A single histidine stood among the largely hydrophobic strands of this binding site, offering a hydrogen-bonding ring beside a surface of valine, isoleucine and alanine. It belonged to the target, a chemotaxis phosphatase CheX-like domain-containing protein from an unclassified Treponema.

The target sequence was: METYVRSTFISAAKLVLDEIGFRGLSVDEIPAADASIEIVAAVGIVGDLKGHFVMIFGKGVPERFVDALSIHLGMDGDDGDAIRYRKAAIGEIANQISGRAAALLGERKTDCMITPPTVIAGTGVETSLPESDDRNAFSVHGDFGELGCIIALKSAKTA

The starting design was a minibinder of 63 residues: MIYQRYRFDAGTDEAAARELLEDARRFIAALGYPPEAYTLRLRRNPDGGFTVVIEIDDEIALR

The predicted pose of the binder on its target:
Amino acid sequence: METYVRSTFISAAKLVLDEIGFRGLSVDEIPAADASIEIVAAVGIVGDLKGHFVMIFGKGVPERFVDALSIHLGMDGDDGDAIRYRKAAIGEIANQISGRAAALLGERKTDCMITPPTVIAGTGVETSLPESDDRNAFSVHGDFGELGCIIALKSAKTA
Amino acid sequence: MIYQRYRFDAGTDEAAARELLEDARRFIAALGYPPEAYTLRLRRNPDGGFTVVIEIDDEIALR
């Protein structure tokens, strides 16, 4: 996968989270450490690139991230179904990051559209990362801890 | 082979585990991959609990 695609998603993540109000963000261009995964959000990418963008939230991270998000946005969490609320909030963030990345890619003549986000929650989760030469991952660190991102994309036009 | 594997602890209640399996089906369907690119399984663990397993072959999915 092209180097500019990963840097574009990194930029999109930083821009979206900064606009929301997260502070002290830093990004490592390495996968998040293996850990129990609690929530996975994915957004499909179609057009000049094909595949998906994935956000992976380890144990305890969804609660901290969504609590901080709610404070930054002035939202009252809801009403007794914390998992559903966290899934919805995280799906929206994945959507915002992917949409911003698609817009930035369009400025570079890479035309892509995103699909609606999809989110699954559980506990005791394992992942295996892609082992292709196109492996693209990064992690975002902030006051919520660490979240992982995977860019599983391939050119859909001629390589 | 390039793939992604997610294993979710689905608890001990079979009905709840099947609901998680349906969530997993929706999750993977939303990505638009051909059926041969992925598998979905509900497994009963030796201890009586359930696990939902999603596997995606990225080479097929990204073809």

All structures here were computed, and every effect on binding was a judgement drawn from a predicted interface, with nothing measured.

At the start, the binder's first strand ran along the target from T123 to S128. Its first helix lay across target A42, T118 and I120, and binder Q4 and Y33 hydrogen-bonded to that histidine, H52. A script made each trial's changes on the best design so far, which we will call the parent.

Trial 1 made Y3→V + Y6→M in the first strand. Binder Y3 had only grazed target S128, L129 and P130, while Y6 had rested on V40 and T127. The modelled interface improved, and this became the parent. M6 kept only target T127, but binder F27 gained target A41, and binder L31 gained A42 and V43. Smaller strand residues may have let the helix settle closer, though neither change was tested alone.

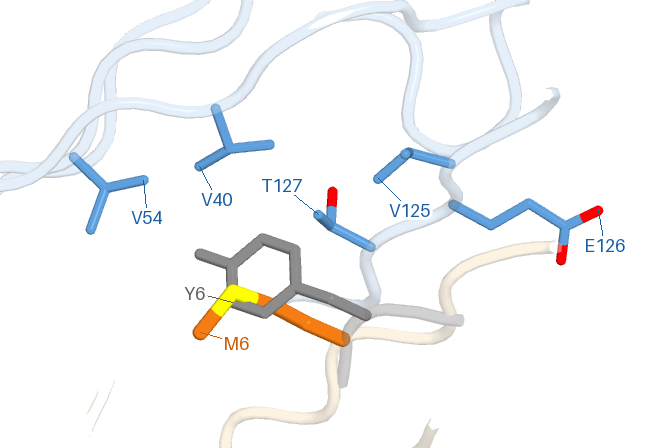
Y6→M, with the old side chain in gray, the new one in orange, and target V40, V54, E126 and T127 in blue. Dashes in these pictures mark polar contacts in a single prediction; the discussion ignores those that don't recur across predictions.

Trial 2 tried Q4→E + F27→L. Binder Q4 now lay loosely near target H52, and F27, on the first helix, covered target V40 to A42 and T118 to I120. Predicted affinity fell, and the parent stayed. E4 hydrogen-bonded to target H52, but L27 reached only A42, T118 and I120, and neighbouring helix contacts were lost. Leucine was perhaps too short to span this patch.

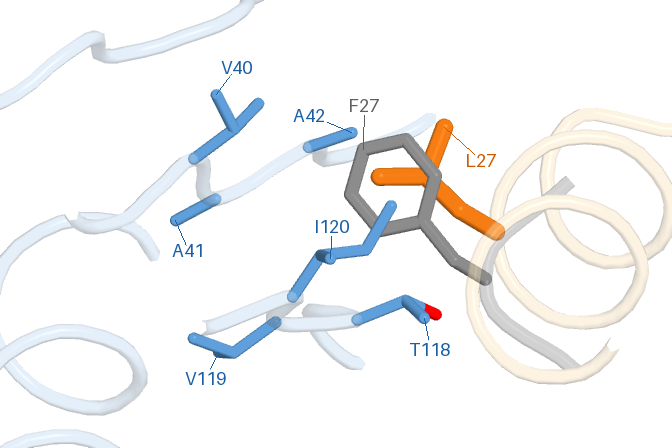
F27→L beside target V40, A42, T118 and I120.

Trial 3 combined M6→Y + Y33→I + V53→L. Binder M6 had touched target T127, the loop residue Y33 had lain against G51 and hydrogen-bonded to H52, and binder V53, in the third strand, had no lasting target contact. The result was a far better predicted binder, and all three changes were carried forward. The restored Y6 now nestled against target I37, V40, I56 and E126, while binder R5 and R7 paired their backbones with target T127 and V125. I33 merely brushed the histidine, and L53 stayed out of the interface. Since tyrosine had sat differently at the start, the other changes may have helped reseat the strand.

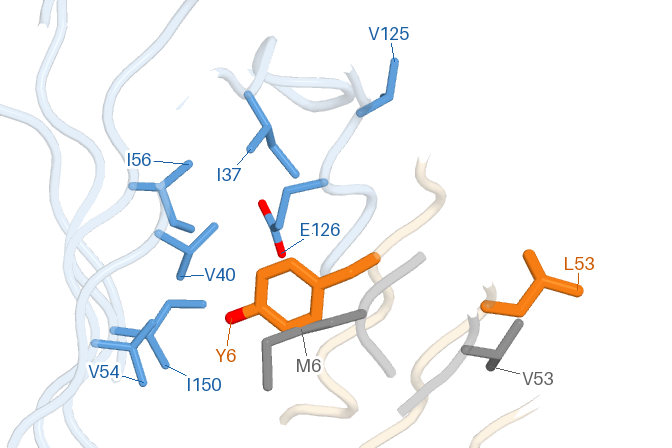
M6→Y + V53→L, with target I37, V40, I56 and E126.

Trial 4 introduced F8→L + D9→F + L62→M. Binder F8 had contacted target I37, I120 and G122, D9 had shared a backbone hydrogen bond with T123, and L62, in the second helix, had leaned on A152 to K154. The modelled interaction got much weaker. M62 preserved the leucine's contacts, but L8 held only target I120, and F9 touched G124 without the backbone bond. The damage probably arose at the end of the strand.

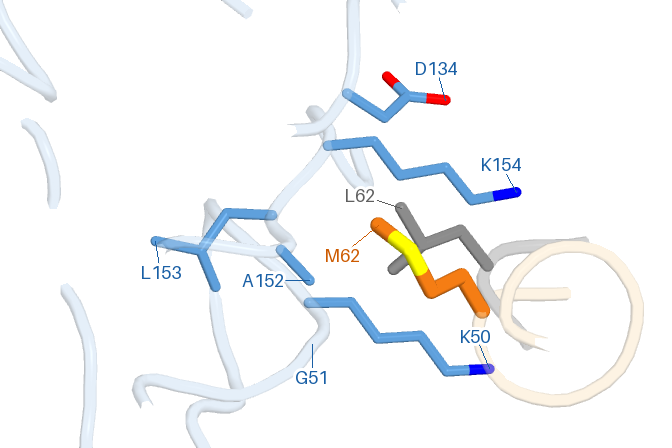
L62→M near target A152, L153 and K154.

In trial 5 the changes were F27→Q + R63→Q. Binder F27 had spanned the patch around target V40 and I120, and the terminal R63 had made a backbone hydrogen bond to target K154. Predicted affinity fell steeply. The binder could not be placed reliably, so there were no new contacts to interpret, although a polar amide would be expected to suit that greasy patch poorly.

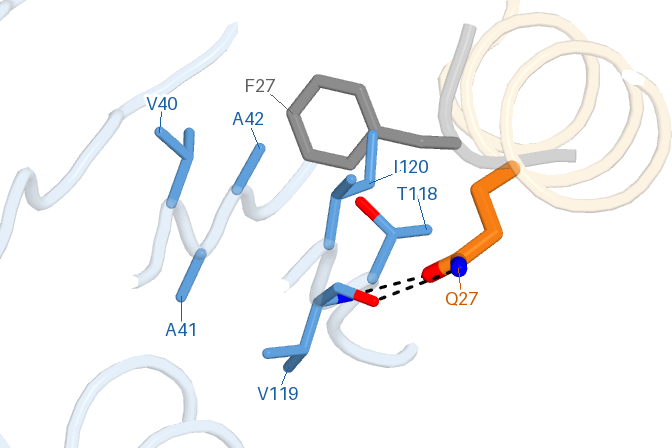
F27→Q with target V40, A42, V119 and I120.

Trial 6 paired Y6→H + L20→V. Binder Y6 had sat among target I37, V40, I56 and E126, and the helix residue L20 had touched I120. The modelled interface deteriorated sharply. H6 hydrogen-bonded to target T127 instead, V20 scarcely reached I120, and the backbone bonds of binder R5 and R7 slid along to target S128 and E126. A smaller, more polar ring may have failed to hold the strand in register, with the shortened helix residue possibly adding to the loss.

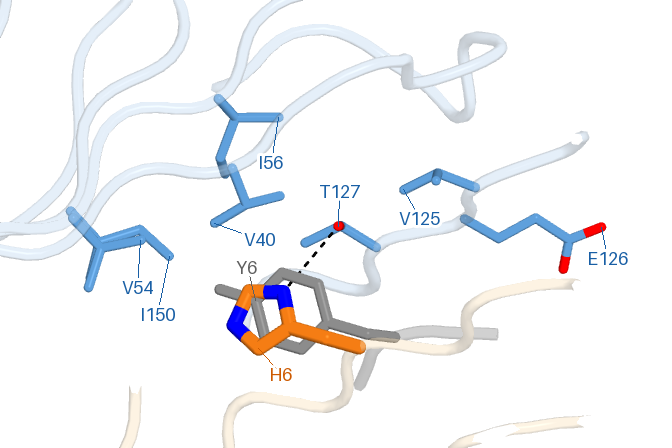
Y6→H among target V40, I56, E126 and T127.

Trial 7 made I2→M + F27→M. Binder I2 had touched target N136, and F27 had covered V40 to A42 and T118 to I120. Predicted affinity rose, giving a new parent. M2 added target I150, and M27 kept all of the ring's partners except A41. Binder L31 gained target A42 and V43, and I33 gained H52, although binder L20, D23 and A30 loosened their contacts. Methionine's long, flexible chain plausibly combined reach with an easier fit, but the credit could not be divided between the two positions.

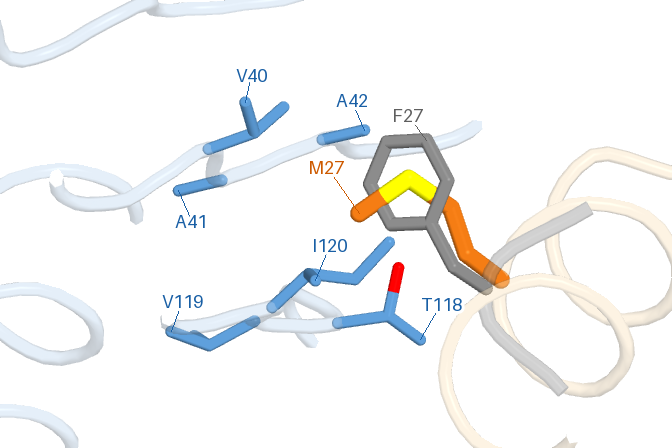
F27→M against target V40, A42, T118, V119 and I120.

Trial 8 brought M2→Q + D9→N + A24→F. Binder M2 had lain on target N136 and I150, D9 had bonded to the backbone of T123, and A24 had just grazed I120. This was a much poorer predicted binder. F24 pressed on target I120, but the binder shifted, Q2 lost I150 and N9 lost the backbone bond. The bulky new ring may have levered the binder out of position.

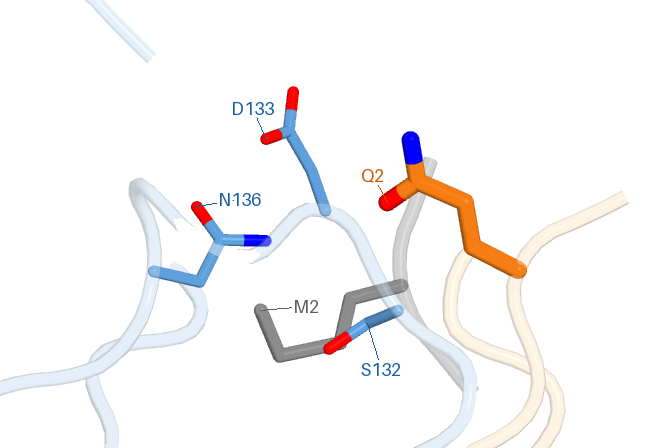
M2→Q near target S132, D133 and N136, with the old binder overlaid on the new pose.

Trial 9 tested Y6→F + M27→K. Binder Y6 had contacted target I37, V40, I56 and E126, and M27 had bridged the strands carrying A42 and I120. The modelled interaction weakened greatly. F6, lacking the hydroxyl, retained only target V40. K27 hydrogen-bonded to the backbone of target V119 but came close to the positive charge of target K87. Repulsion and lost hydrophobic packing probably both contributed.

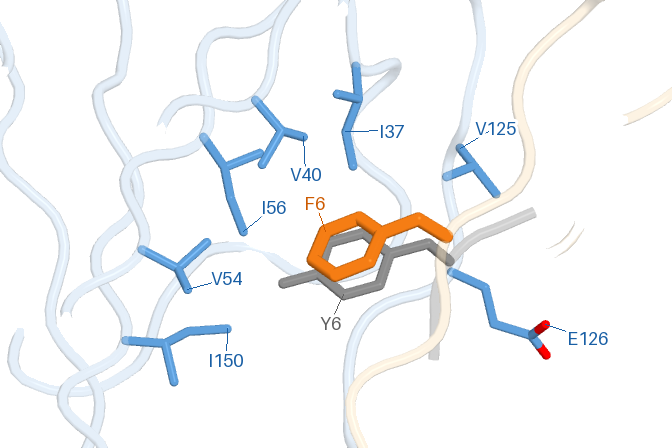
Y6→F beside target I37, V40, I56 and E126.

Trial 10 altered consecutive strand residues with R5→M + Y6→H + R7→I. The arginines had paired through their backbones with target T127 and V125, flanking the tyrosine on its patch around I37. Predicted affinity dropped a long way. Both backbone bonds vanished, H6 kept only target V40 and I56, and I7 rested on E126. Side chains seemed able to disturb the pairing even though the bonds belonged to the backbone.

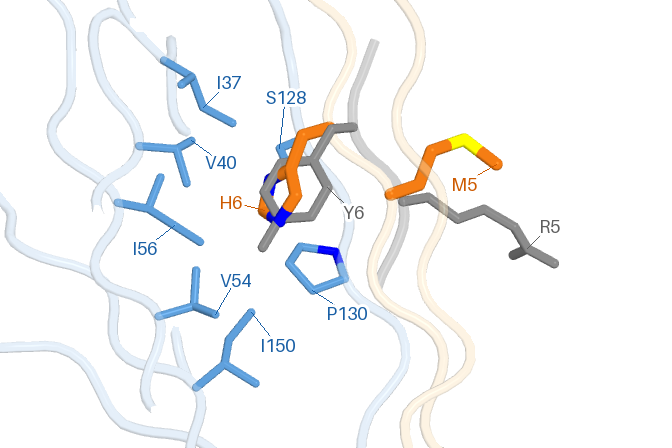
R5→M + Y6→H, with target I37, V40, I56 and S128.

Trial 11 made M1→N + Y6→W. Binder M1 had formed a backbone hydrogen bond to target D134, and Y6 had occupied its site by I37 and I56. The modelled interface deteriorated badly. N1 bonded to target S132, and W6 lay on V40, V54 and T127. Binder R5 and R7 paired with target S128 and E126, as in trial 6, suggesting that the larger ring did not fit the parent's strand register.

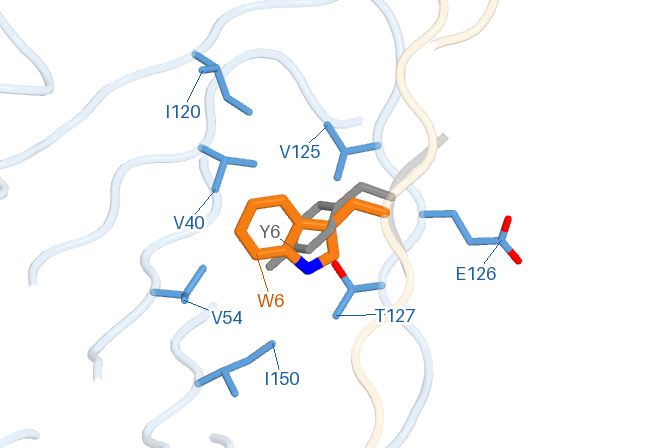
Y6→W among target V40, V54, I120 and T127.

Trial 12 exchanged two residues through V3→Y + Y6→V. Binder V3 had skimmed target T127 to L129, whereas Y6 had reached I37, V40, I56 and E126. A far poorer predicted binder emerged. Y3 made only glancing contact, and V6 touched just target T127. Valine was probably too short for the hydrophobic patch, and a tyrosine elsewhere on the strand did not make up for it.

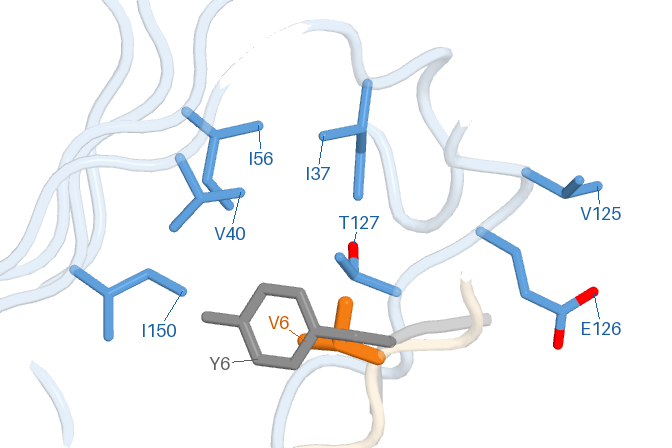
Y6→V with target I37, V40, I56 and T127.

Trial 13 tried Y6→N + A30→Y. Binder Y6 had packed around target V40 and I56, and the helix residue A30 had hardly met T115 and T118. The modelled interaction became much weaker, and no dependable pose was found. A small polar residue on the hydrophobic patch or crowding under the helix could have been responsible, but there were no contacts to decide between them.

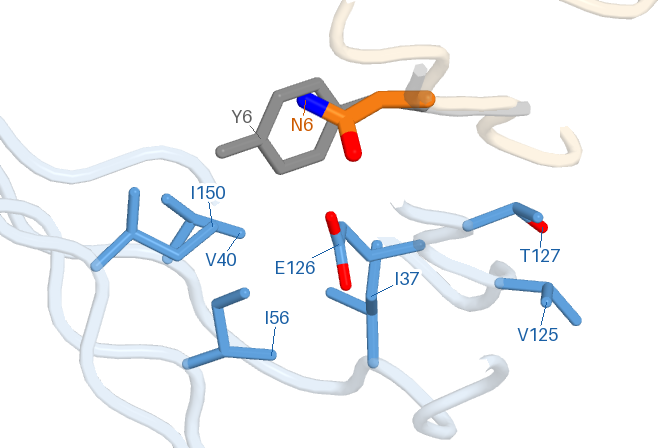
Y6→N near target I37, V40 and I56, with the variant overlaid on the parent's pose.

Trial 14 combined D23→L + M27→L + L62→M. Binder D23 had lightly touched target K87 and I120, M27 had covered V40, A42 and T118 to I120, and L62 had rested on A152 to K154. Predicted affinity fell heavily, and the binder's placement became uncertain. Leucine at 27 and methionine at 62 had each appeared in an earlier losing trial, always with other changes, so the cause remained open.

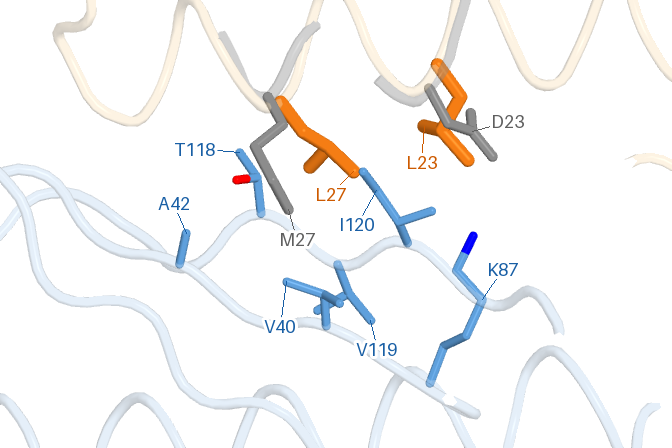
D23→L + M27→L by target A42, K87 and I120, with the variant superimposed on the parent's pose.

Trial 15 introduced L20→F + L31→F + R63→P. Binder L20 had brushed target I120 and A121, L31 had fitted against A42, V43 and H52, and R63 had made its backbone bond to K154. The modelled interface deteriorated severely, leaving no trustworthy arrangement to inspect. The rings may have overfilled the helix face, or proline may have distorted the binder's tail.

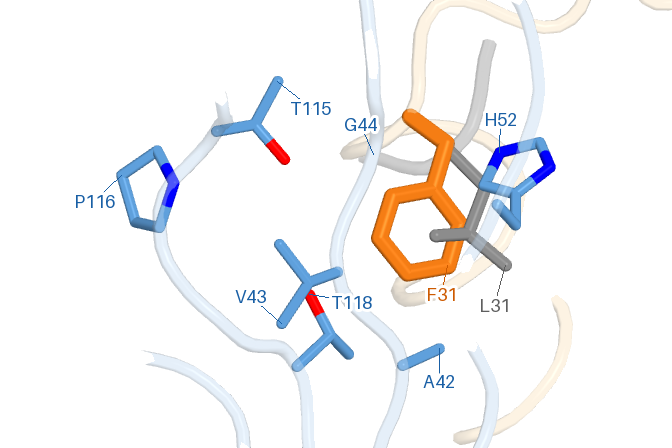
L31→F beside target A42, V43, G44 and H52.

Trial 16 made R5→H + R7→Y + D58→H. The arginines had paired with target T127 and V125, while binder D58, in the second helix, had hydrogen-bonded to H52 and touched A152. The variant was a poorer predicted binder. Those interactions all survived, and H5 added target L129, but binder M2 lost target I150 and Q4 lost its bond to H52. These indirect losses may have outweighed the added packing.

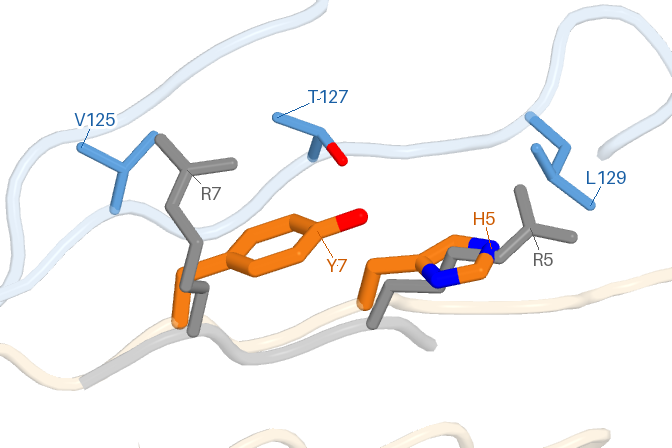
R5→H + R7→Y along target V125, T127 and L129.

Trial 17 placed D23→V + A24→R in the first helix. Both old residues had only grazed target I120, with D23 also near K87. The modelled interaction got far weaker, and the prediction settled on no reliable pose. Contacts could not explain this, though removing an acid and adding a long, positive side chain near a target lysine may have been unfavorable.

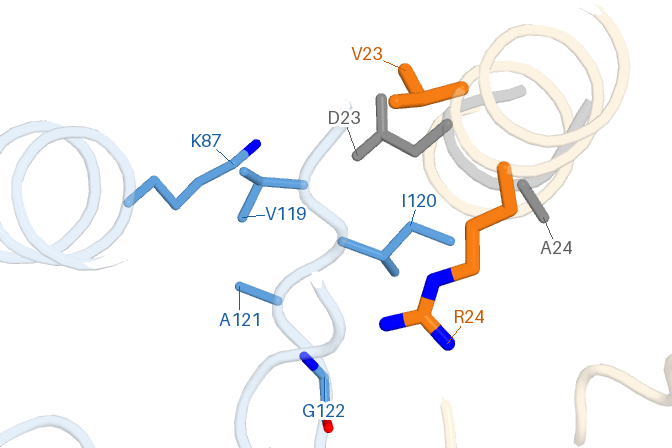
D23→V + A24→R near target K87, I120 and A121, with the variant laid over the parent's pose.

Trial 18 paired Y6→N + M27→F. Binder Y6 had engaged the patch around target I37 and I56, and M27 the one around A42 and I120. Predicted affinity fell sharply, again without a credible placement. Because earlier parents had accommodated phenylalanine at 27, and trial 13 had also carried N6, the asparagine was the likelier cause.

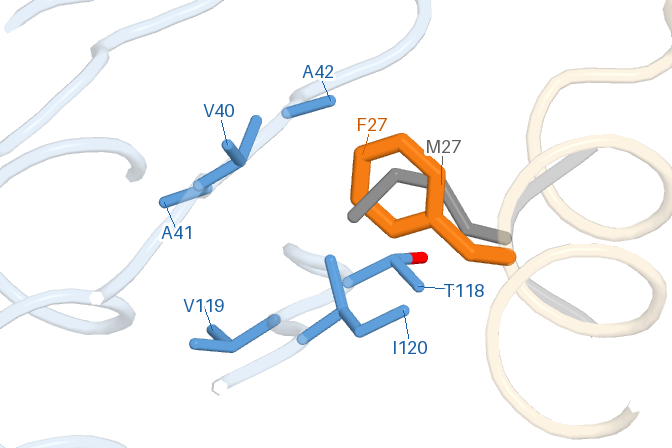
M27→F with target V40, A42, T118 and I120.

Trial 19 tested F8→I + D9→E + A30→G. Binder F8 had contacted target I37, I120 and G122, D9 had paired with T123, and A30 had skimmed T115 and T118. The modelled interface deteriorated greatly. E9 kept the backbone bond and added target G124 and V125, but I8 lost G122, the binder moved, and R5 lost its pairing with target T127. Removing the ring may have unseated the strand, and glycine may have loosened the helix.

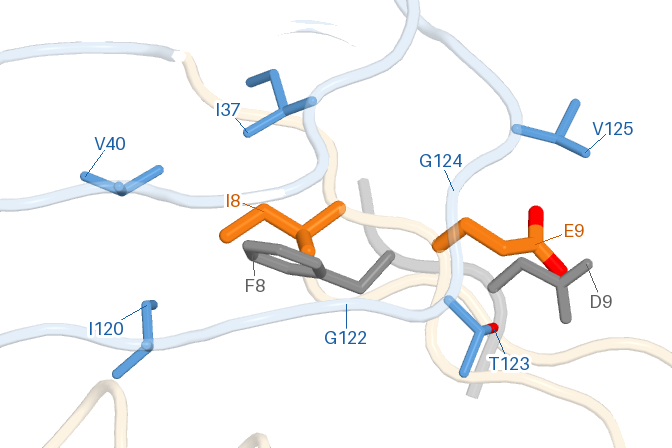
F8→I + D9→E beside target I37, I120, G122 and T123.

The best design overall was therefore the one from trial 7. It carried I2→M + Y3→V + F27→M + Y33→I + V53→L, with the tyrosine at position 6 removed and then restored. It was a far better predicted binder than the start, with a confidently modelled interface.

Its sequence was: MMVQRYRFDAGTDEAAARELLEDARRMIAALGIPPEAYTLRLRRNPDGGFTVLIEIDDEIALR

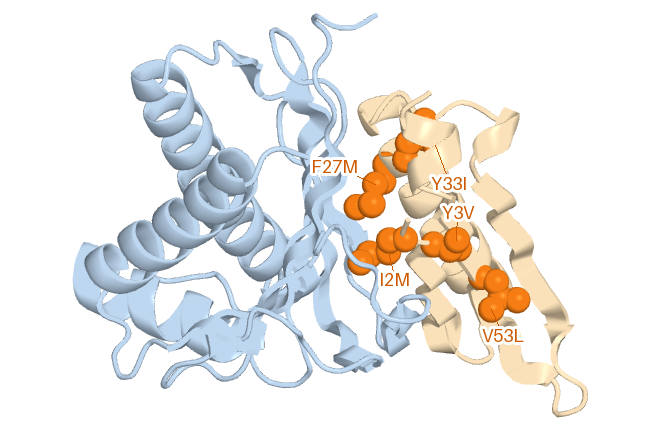
The whole final complex, with the target in pale blue, the binder in pale orange and side chains that differ from the start as orange spheres.

What the predictions favored, above all, was a binder strand paired in one register, with positions 5, 7 and 9 bonded to the backbone of target T127, V125 and T123. In that arrangement they preferred tyrosine at 6, against target I37, V40 and I56, and phenylalanine at 8, against I37, I120 and G122. Methionine at 6 was acceptable before that register formed, but every later replacement of the tyrosine accompanied a large predicted loss.

On the first helix they favored a long hydrophobic side chain at 27, methionine or phenylalanine, spanning target V40, A42 and T118 to I120, with leucine at 31 beside it. Target H52 was met by hydrogen bonds from binder Q4 and D58 and by packing from L31 and I33. Near the binder's ends, hydrophobic M2 reached target I150, and L62 covered A152 to K154.

The predictions disfavored shorter or polar residues at 27, positive charge near target K87, loss of the ring at 8, and added bulk at helix positions 24, 30 and 31. Since every trial changed several residues, these preferences remained inferences, but together they pointed to a well-registered strand beside a hydrophobic helix face that covered the target without crowding it.